The target was a heavy metal transport/detoxification protein from Pseudomonadota.

Target sequence: MEKTYKVEGMTCGGCAQSVEKAIKGIAPAATVKVDLENKQVTVTGVEDDTLVAQAVEGAGFDYEGLVSP

Starting antibody Fv, with VH and VL each numbered sequentially: VH: QITLKESGPTLVKPTQTLTLTCSFSGFSPNILILGDGWIRQPPGKALEWLALIYLNDQKAHTTSLKTRLTISKDTSKNQVVLTMTNMDPVDTATYYCARKVLQLSPSGRAVYIWGQGTTVTVSS VL: ELVLTQPPSVSAAPGQKVTISCSGSSSDFASLRVSWYQQLPGTAPKLLIYDNNKRASGIPDRFSGSKSGTSATLGITGLQTGDEADYYCGTRDSSTRLRVFGGGTELTVL

The predicted pose of the binder on its target:
């Protein structure tokens, strides 16, 4: 299931890589796509949103929740 | 409901080290704890974030005070501790702890819950 | 480091409307999300607005927020004497990974 989250504080490609690494660290089979311009992260293969929140916050960014469709 | 309480000395002499403890009590269902931090406010002046500690123990400190600040957590006591070395009269302020929480709901957002603050005076 | 600039004071009569501005010193501010806080004398700051324009739980709809480009605005309608407080804008500072506050605006209800 694909979900998109608002994530603040990502300003460069290195930030995108850090978020991806953090999410894959919790869910290695997950697919992660970072949209720096819209401050969004799209994740597939993670059922529990709290895992995404923990990974994002642990990487030093602000998890702002699910994006409305 | 989660309640935060700052504790520590209210008077410190110049050059001494300040240690403040934030204790968390109470319960709130359907929230995720994301991190904890400390803010200060000198009398009549603006709020200043000092430090944050994230769930995975990563830390952030304000640049100007980075060498003087240590933030840590003690999960067994449900506490977060701020240590600030080499205190000076300009560090006189009200110090607040805060906890970042996420309401677990479809529309939930991350917010900070603040303590009441503790006033620390640095004077000879 | 990002600097948020607010007017030092504003005033208006009971029942009227006031706005408080917040401008950021860097172009990155346009992409940042702004929060607004009310601080009554002797108390901790209270969140009013988050995510630019969303009211925190329990905040009446006479408080509103908006953001356009490099400026954010807090609006308060139907002013009451209990609204006398200091108001702060805040956002994330990417360089420190901490939040930064504006200098604060003292609201007087005359």
């Amino acid at each position: 299931m694909e979900k998109t989250y608002k994530v603040e504080g990502m300003t460069c490609g290195g930030c995108a890589q850090s978020v991806e690494k953090a999410i894959k660290g919790i869910a290695p089979a997950a697919t992660v796509k970072v949209d720096l311009e819209n401050k969004q992260v799209t994740v597939t293969g993670v059922e529990d949103d709290t895992l995404v929140a923990q990974a994002v916050e642990g990487a030093g960014f602000d998890y702002e929740g699910l994006v409305s469709p | 409901q989660i309640t935060l309480k700052e504790s520590g000395p209210t008077l410190v002499k110049p050059t001494q080290t300040l240690t403040l403890t934030c204790s968390f009590s109470g319960f709130s269902p359907n929230i995720l704890i994301l991190g904890d931090g400390w803010i200060r406010q000198p009398p009549g002046k603006a709020l200043e974030w000092l430090a944050l500690i994230y769930l995975n123990d990563q830390k952030a400190h304000t640049t100007s005070l980075k060498t003087r600040l240590t933030i840590s957590k003690d999960t067994s006591k449900n506490q977060v501790v701020l240590t600030m070395t080499n205190m000076d009269p300009v560090d006189t302020a009200t110090y607040y702890c805060a906890r970042k929480v996420l309401q677990l709901s479809p529309s939930g957002r991350a917010v900070y819950i603040w303590g009441q603050g503790t006033t620390v005076t640095v004077s000879s | 480091e990002l600097v948020l600039t607010q007017p030092p004071s504003v005033s208006a009569a009971p029942g009227q409307k006031v706005t408080i501005s917040c401008s950021g010193s860097s172009s990155d501010f346009a992409s940042l999300r702004v929060s607004w806080y009310q601080q009554l004398p002797g108390t901790a700051p209270k969140l009013l607005i988050y995510d630019n324009n969303k009211r925190a739980s329990g905040i009446p709809d006479r408080f509103s927020g908006s953001k356009s480009g490099t400026s954010a605005t807090l609006g308060i309608t139907g002013l009451q004497t209990g609204d006398e407080a200091d108001y702060y804008c805040g956002t994330r500072d990417s360089s420190t990974r901490l939040r930064v506050f504006g200098g604060g605006t003292e609201l007087t209800v005359l």

All structures and binding outcomes here came from prediction, and none was measured.

The first candidate carried VL R97H, replacing an arginine that only brushed target A59 and G60. With the mutation in place, predicted binding stayed about level. The histidine rested against target F61, while VL K54 came near the like charge of target K6. One modest contact seemed to have replaced another, and the starting design remained the running best.

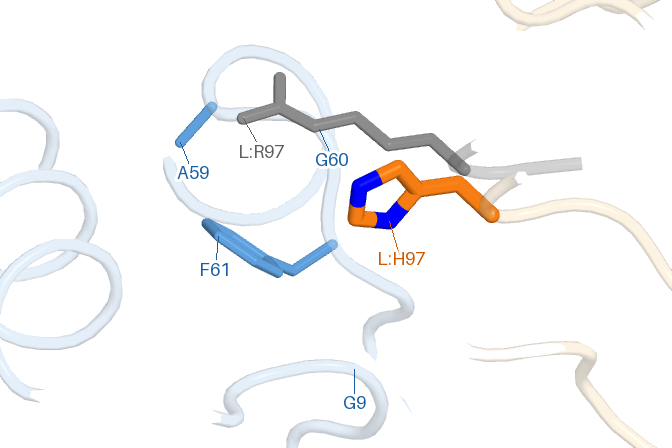
VL R97H, with the old side chain in gray, the new one in orange, and target G9, A59, G60 and F61 in blue. Only one of the repeated predictions is pictured each time, with dashes for its possible hydrogen bonds; the text follows the consensus of the predictions, so the two can differ.

Two mutations were then made together, VH Q58N and VL R33Y. The glutamine had grazed target G58, A59 and G60, and the arginine had formed a salt bridge with target E8 while lying near the positive K6. The computed outcome was essentially no change. The asparagine skimmed target G58, and the tyrosine lay against target K6 and E8. Removing the charge may have cancelled an attraction and a repulsion at once.

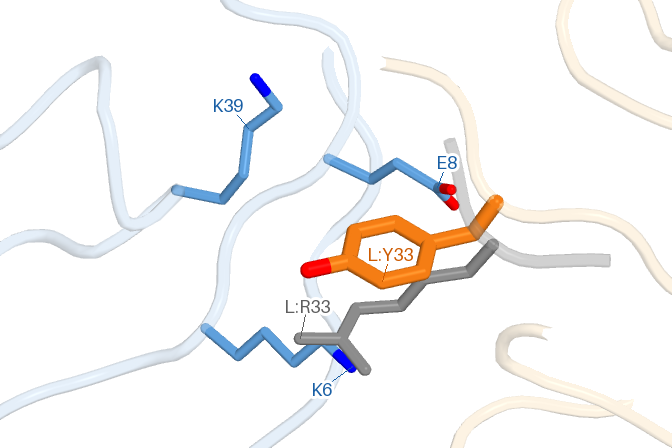
VL R33Y beside target K6, E8 and K39.

VH L55I altered a leucine lying against target Q54, and its partner VL D51P an aspartate with no lasting contact. Modelling suggested that the binder retained its affinity. The isoleucine still met Q54, as expected of a similar hydrocarbon side chain, and the proline stayed clear of the target. VL Y50 gained a hydrogen bond to target E64, without evident net benefit.

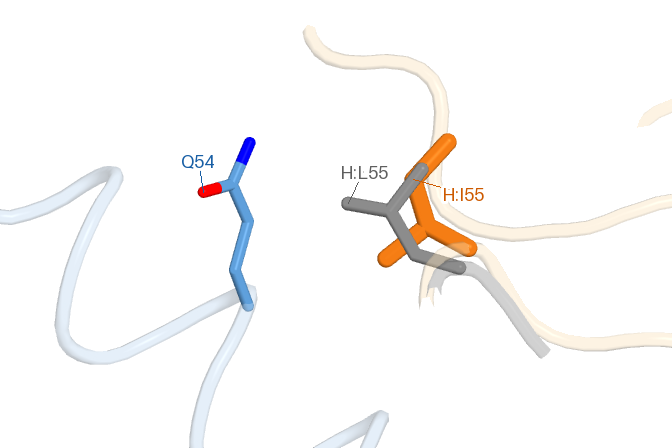
VH L55I beside target Q54.

The next candidate combined VH P29L, at a position without steady contact, with VL S94D, where serine had lightly touched target G9 and T11. Predicted affinity stayed about the same. The leucine remained unengaged and the aspartate settled against T11. Salt bridges from VL R33 to target E8 and from VL R99 to target D62 disappeared, suggesting that neither was decisive here.

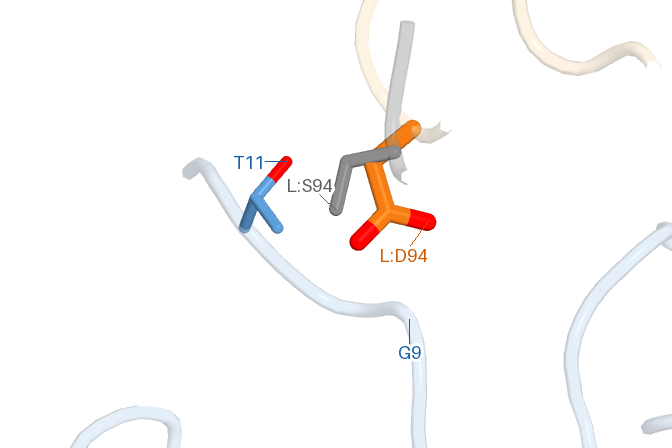
VL S94D beside target G9 and T11.

Still on the starting design, VH L104R was paired with VL R33D. The leucine had rested on target T50, and the arginine had sat by target K6 and E8. The pair was predicted to favor complex formation, and this candidate became the running best. VH R104 kept the T50 contact, added a hydrogen bond to it and formed a salt bridge with target D48. VL D33 bridged to target K6 and K39, although it lay near the acidic E8. In addition, VH A110 made a backbone hydrogen bond with target E64. Better charge matching at both sites was a plausible cause, but their contributions could not be separated.

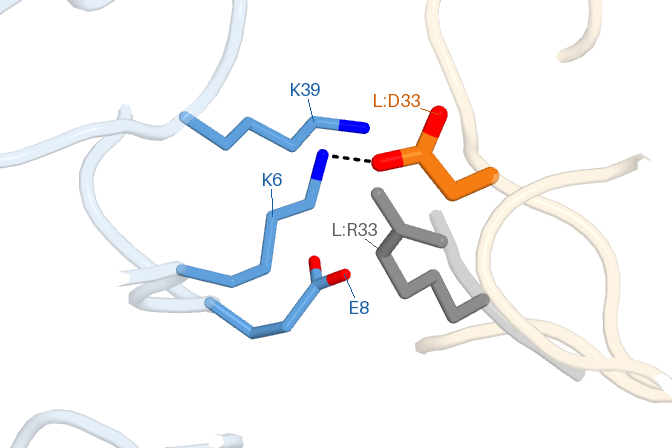
VL R33D beside target K6, E8 and K39.

VH L34K put a positive charge where a CDR-H1 leucine had leaned on E57, in a target helix. Modelled in the complex, the variant seemed a weaker binder, and it was set aside. The lysine did form a salt bridge with E57, but VH K100 lost its own bridge to that residue, and VH N56 lost its hydrogen bond to the target G58 backbone. The new charge apparently displaced an existing partner.

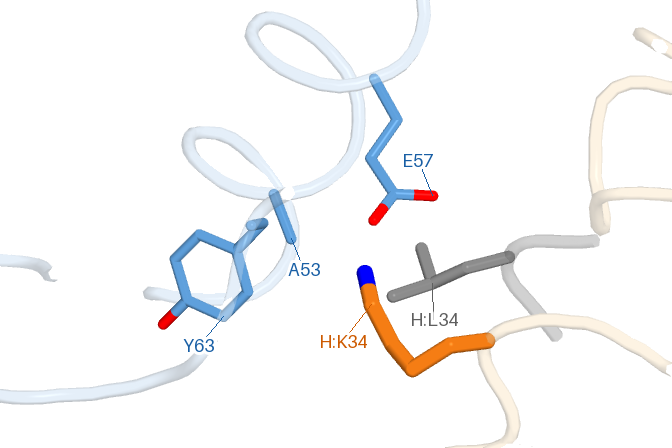
VH L34K beside target A53, E57 and Y63.

VH Q58N was next tried alone, at a glutamine in glancing contact with target G58 and G60. With it in place, predicted binding held roughly level, and it was not kept. The asparagine hydrogen-bonded to the target G58 backbone, but losses elsewhere, including the hydrogen bond from VH R104 to target T50, may have offset that gain.

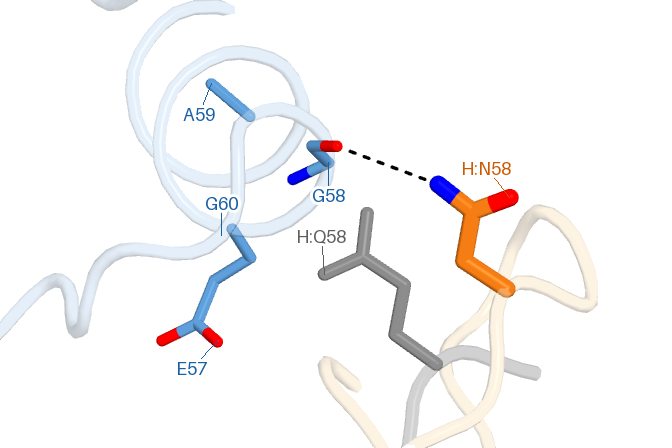
VH Q58N beside target E57, G58, A59 and G60.

VH G35K added a side chain at a CDR-H1 glycine that had made no steady contact. The computed outcome was a large improvement, and the candidate became the running best. The lysine formed salt bridges with both target E57 and D62. Nearby, VH L34 gained contact with target A53 and VH Y54 hydrogen-bonded to D62, although VL R97 lost a bridge to E57. Unlike lysine at VH 34, this one reached two carboxylates and sacrificed no hydrophobic side chain, which probably explained the difference.

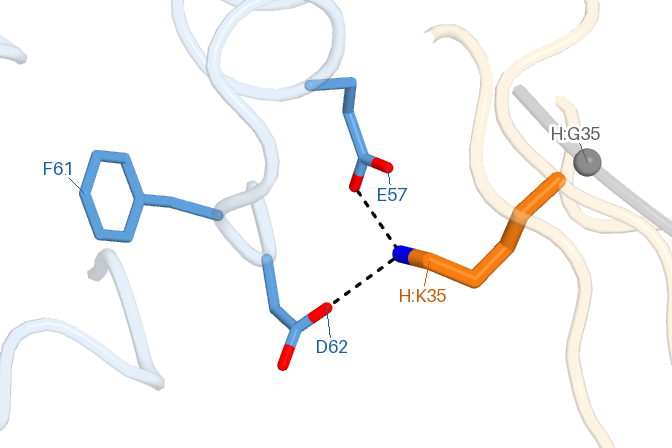
VH G35K beside target E57, F61 and D62.

In CDR-H3, VH L102I and VH S107F replaced a leucine lying on target T50 and Y63 and a serine that just reached target L66. Modelling suggested that the binder lost affinity. The isoleucine kept both partners, and the phenylalanine spread across target D49, T50, Y63 and L66. These broader contacts did not explain the decline, and the pair was dropped.

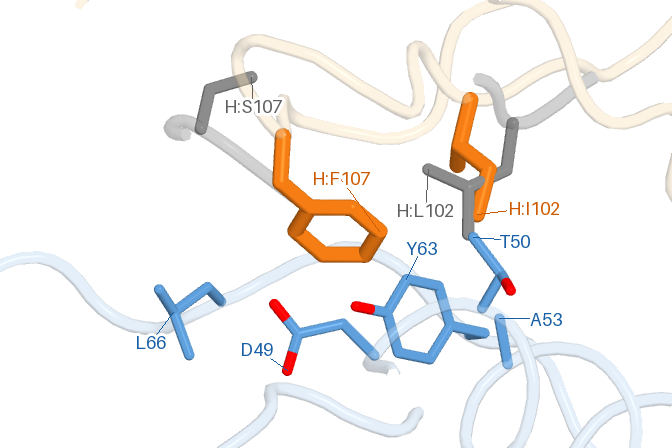
VH L102I and VH S107F beside target D49, T50, Y63 and L66.

VH N56S and VL R97S changed two residues that had hydrogen-bonded to the target backbone, at G58 and G60 respectively. Predicted affinity went down, leaving the running best unchanged. VH S56 only skirted target E57 and G58, and VL S97 scarcely met target D62. The serines were probably too short to maintain the bonds to this glycine-rich stretch.

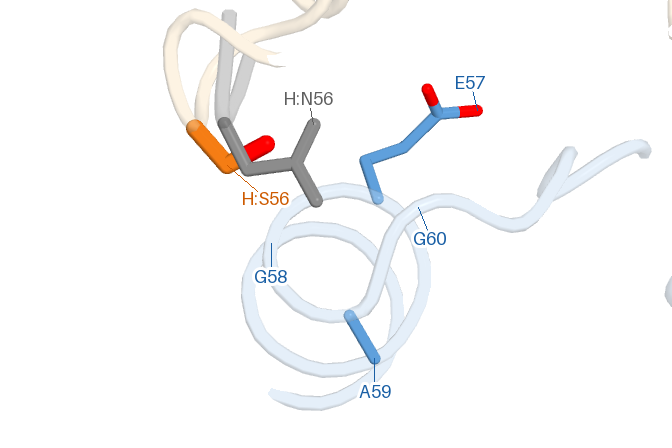
VH N56S beside target E57, G58, A59 and G60.

VH L102F, again replacing the leucine on target T50 and Y63, came with VH R109Y, at an arginine on the fringe of target E64 and G65. The combination was predicted to disfavor complex formation and was not retained. The phenylalanine extended its reach to target D49 and A53, while the tyrosine hardly touched E64. Losing a positive charge near an acidic surface may have mattered, or leucine may simply have fitted VH 102 better than either replacement.

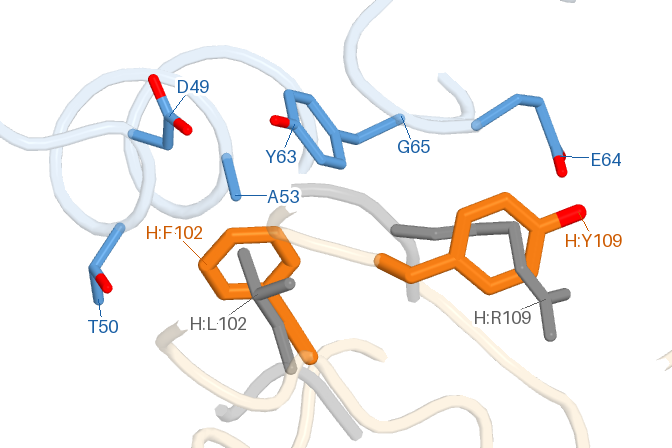
VH L102F and VH R109Y beside target D49, T50, A53, Y63 and E64.

VH L32S and VH L55G removed two leucines from the target's helical face, the first lying on T50 and Q54 and the second on Q54, E57 and G58. In the modelled complex this variant appeared a stronger binder, and it became the running best. The serine kept the T50 contact and hydrogen-bonded to Q54, whereas the glycine had no steady partner. VH L34 now met target Q54, and VH K35 and K100 pressed against target E57, though VH Y54 and VL R97 each lost a hydrogen bond. Smaller residues may have let their neighbors sit closer to the helix.

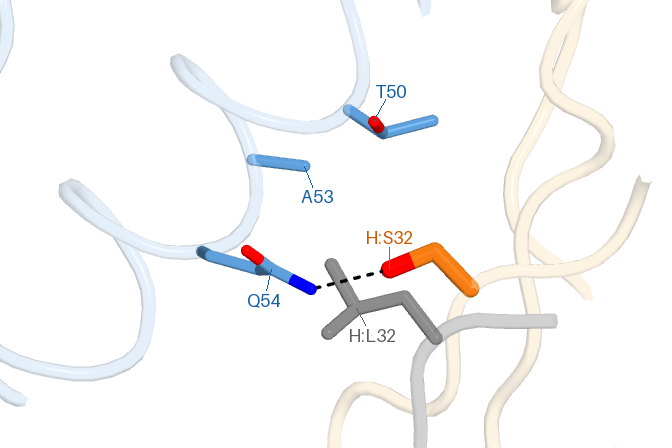
VH L32S beside target T50, A53 and Q54.

VH L34F was combined with VH N56D. The leucine had covered target A53, Q54 and E57, and the asparagine had bonded to the target G58 backbone. With both mutations in place, predicted binding fell. The phenylalanine kept the leucine's partners, but the aspartate lost the hydrogen bond. Aspartate lacks asparagine's amide donor and brings negative charge to an acidic region, a plausible cause, although the ring's bulk could also have contributed.

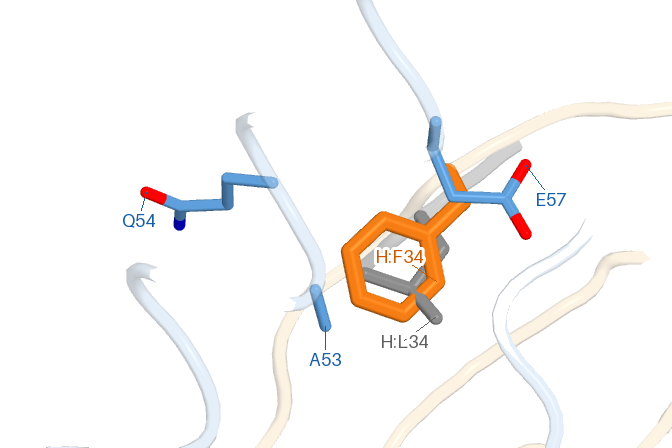
VH L34F beside target A53, Q54 and E57.

The unchanged running best next received VH Q103S and VH A110G. The glutamine had brushed target T50, and the alanine had paired backbone to backbone with target E64. The computed result was a decline. The serine made no lasting contact, and the glycine only grazed target Y63 and E64, without the backbone bond. Glycine's flexibility may have loosened the pairing with this target strand, and neither mutation was kept.

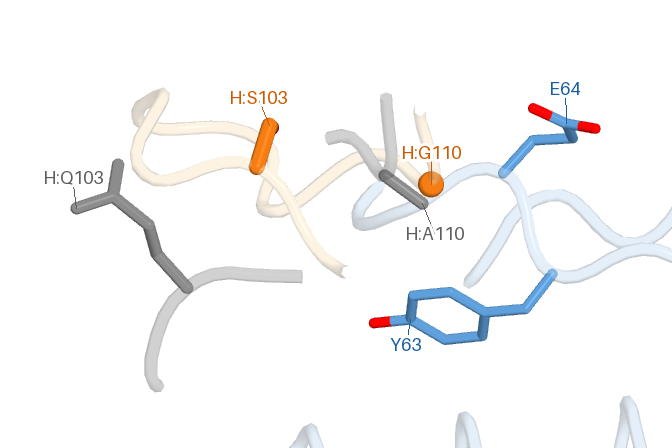
VH A110G and VH Q103S with target Y63 and E64.

VH L34V, made alone, shortened the leucine spanning target A53, Q54 and E57. Modelling indicated a loss of affinity. Valine reached only E57, and the hydrogen bonds from VH S32 to target Q54 and from VH N56 to target G58 were gone. Hydrophobic character was apparently insufficient without leucine's reach.

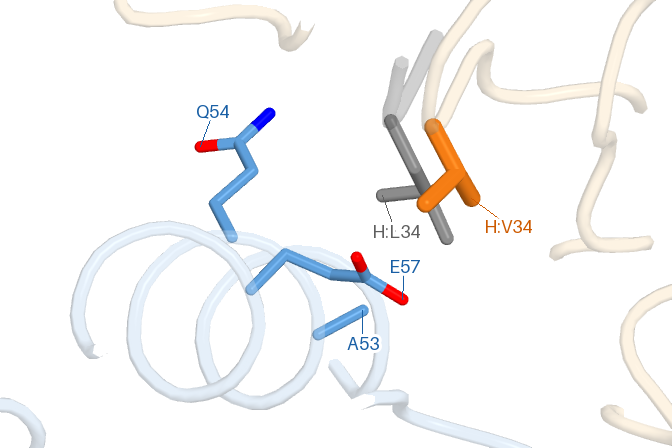
VH L34V beside target A53, Q54 and E57.

VH L34N exchanged that same helix-facing leucine for a polar residue of similar size. Predicted affinity went down sharply, so leucine stayed. The asparagine held no steady contact, VH S32 let go of target T50 and Q54, and VH R104 lost its hydrogen bond to T50. Together with lysine and valine, this suggested that the site needed both nonpolar character and sufficient length.

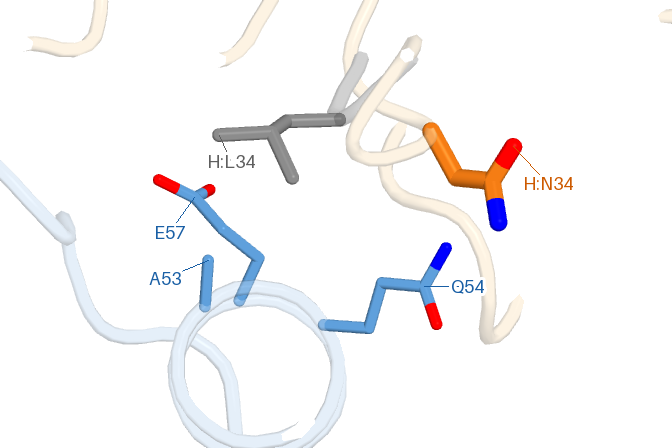
VH L34N beside target A53, Q54 and E57.

VH A60Y, at an alanine without steady contact, was paired with VL D33R, at the aspartate bridging target K6 and K39. The pair was predicted to strongly disfavor complex formation and was rejected. The tyrosine found no partner, while the arginine lost both salt bridges and placed its charge near K6. Hydrogen bonds from VH R104 and S107 to target T50 and D49 also vanished. The charge reversal was the likelier cause, though it was not tested alone.

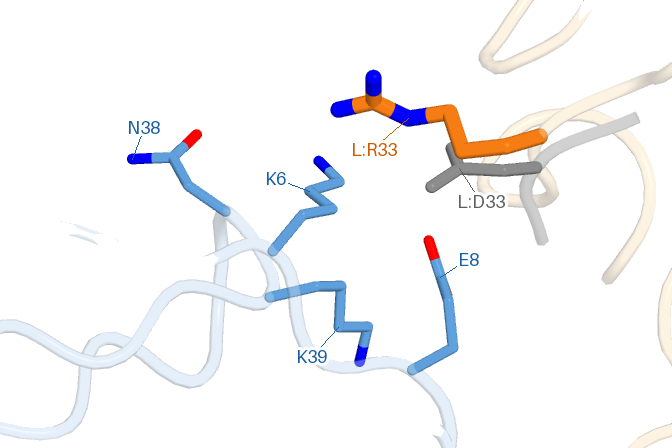
VL D33R beside target K6, E8, N38 and K39.

The highest-ranked design in the series carried VH L32S, G35K, L55G and L104R with VL R33D. It was predicted to bind far better than the start, and its interface was modelled with confidence.

Final sequence: VH: QITLKESGPTLVKPTQTLTLTCSFSGFSPNISILKDGWIRQPPGKALEWLALIYGNDQKAHTTSLKTRLTISKDTSKNQVVLTMTNMDPVDTATYYCARKVLQRSPSGRAVYIWGQGTTVTVSS VL: ELVLTQPPSVSAAPGQKVTISCSGSSSDFASLDVSWYQQLPGTAPKLLIYDNNKRASGIPDRFSGSKSGTSATLGITGLQTGDEADYYCGTRDSSTRLRVFGGGTELTVL

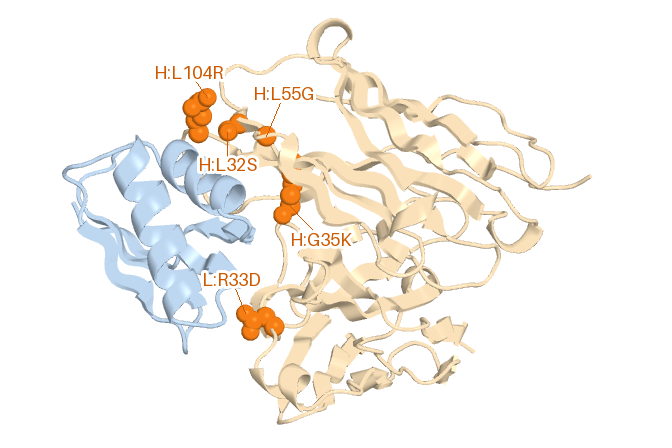
The whole final complex, with the target in pale blue, the binder in pale orange and side chains that differ from the start as orange spheres.

Overall, the predictions favored positive side chains facing the target's acidic residues. The clearest case was lysine at VH 35, bridging target E57 and D62. It was accompanied by VH K100 at target E57 and E64, VH R104 at target D48 and VL R92 at target D62. Beside target K6 and K39 the preference appeared to reverse, toward aspartate at VL 33.

Along the target helix, the models favored leucine at VH 34 and, as a pair, small residues at VH 32 and 55. Evidence from paired mutations also supported leucine at VH 102 against target T50 and Y63, asparagine at VH 56 for the target G58 backbone, and alanine at VH 110 for backbone pairing with target E64. The predictions argued against a charged, polar or shorter residue at VH 34 and, less directly, against arginine at VL 33 and added aromatic bulk in CDR-H3, where wider contact brought no gain in modelled binding.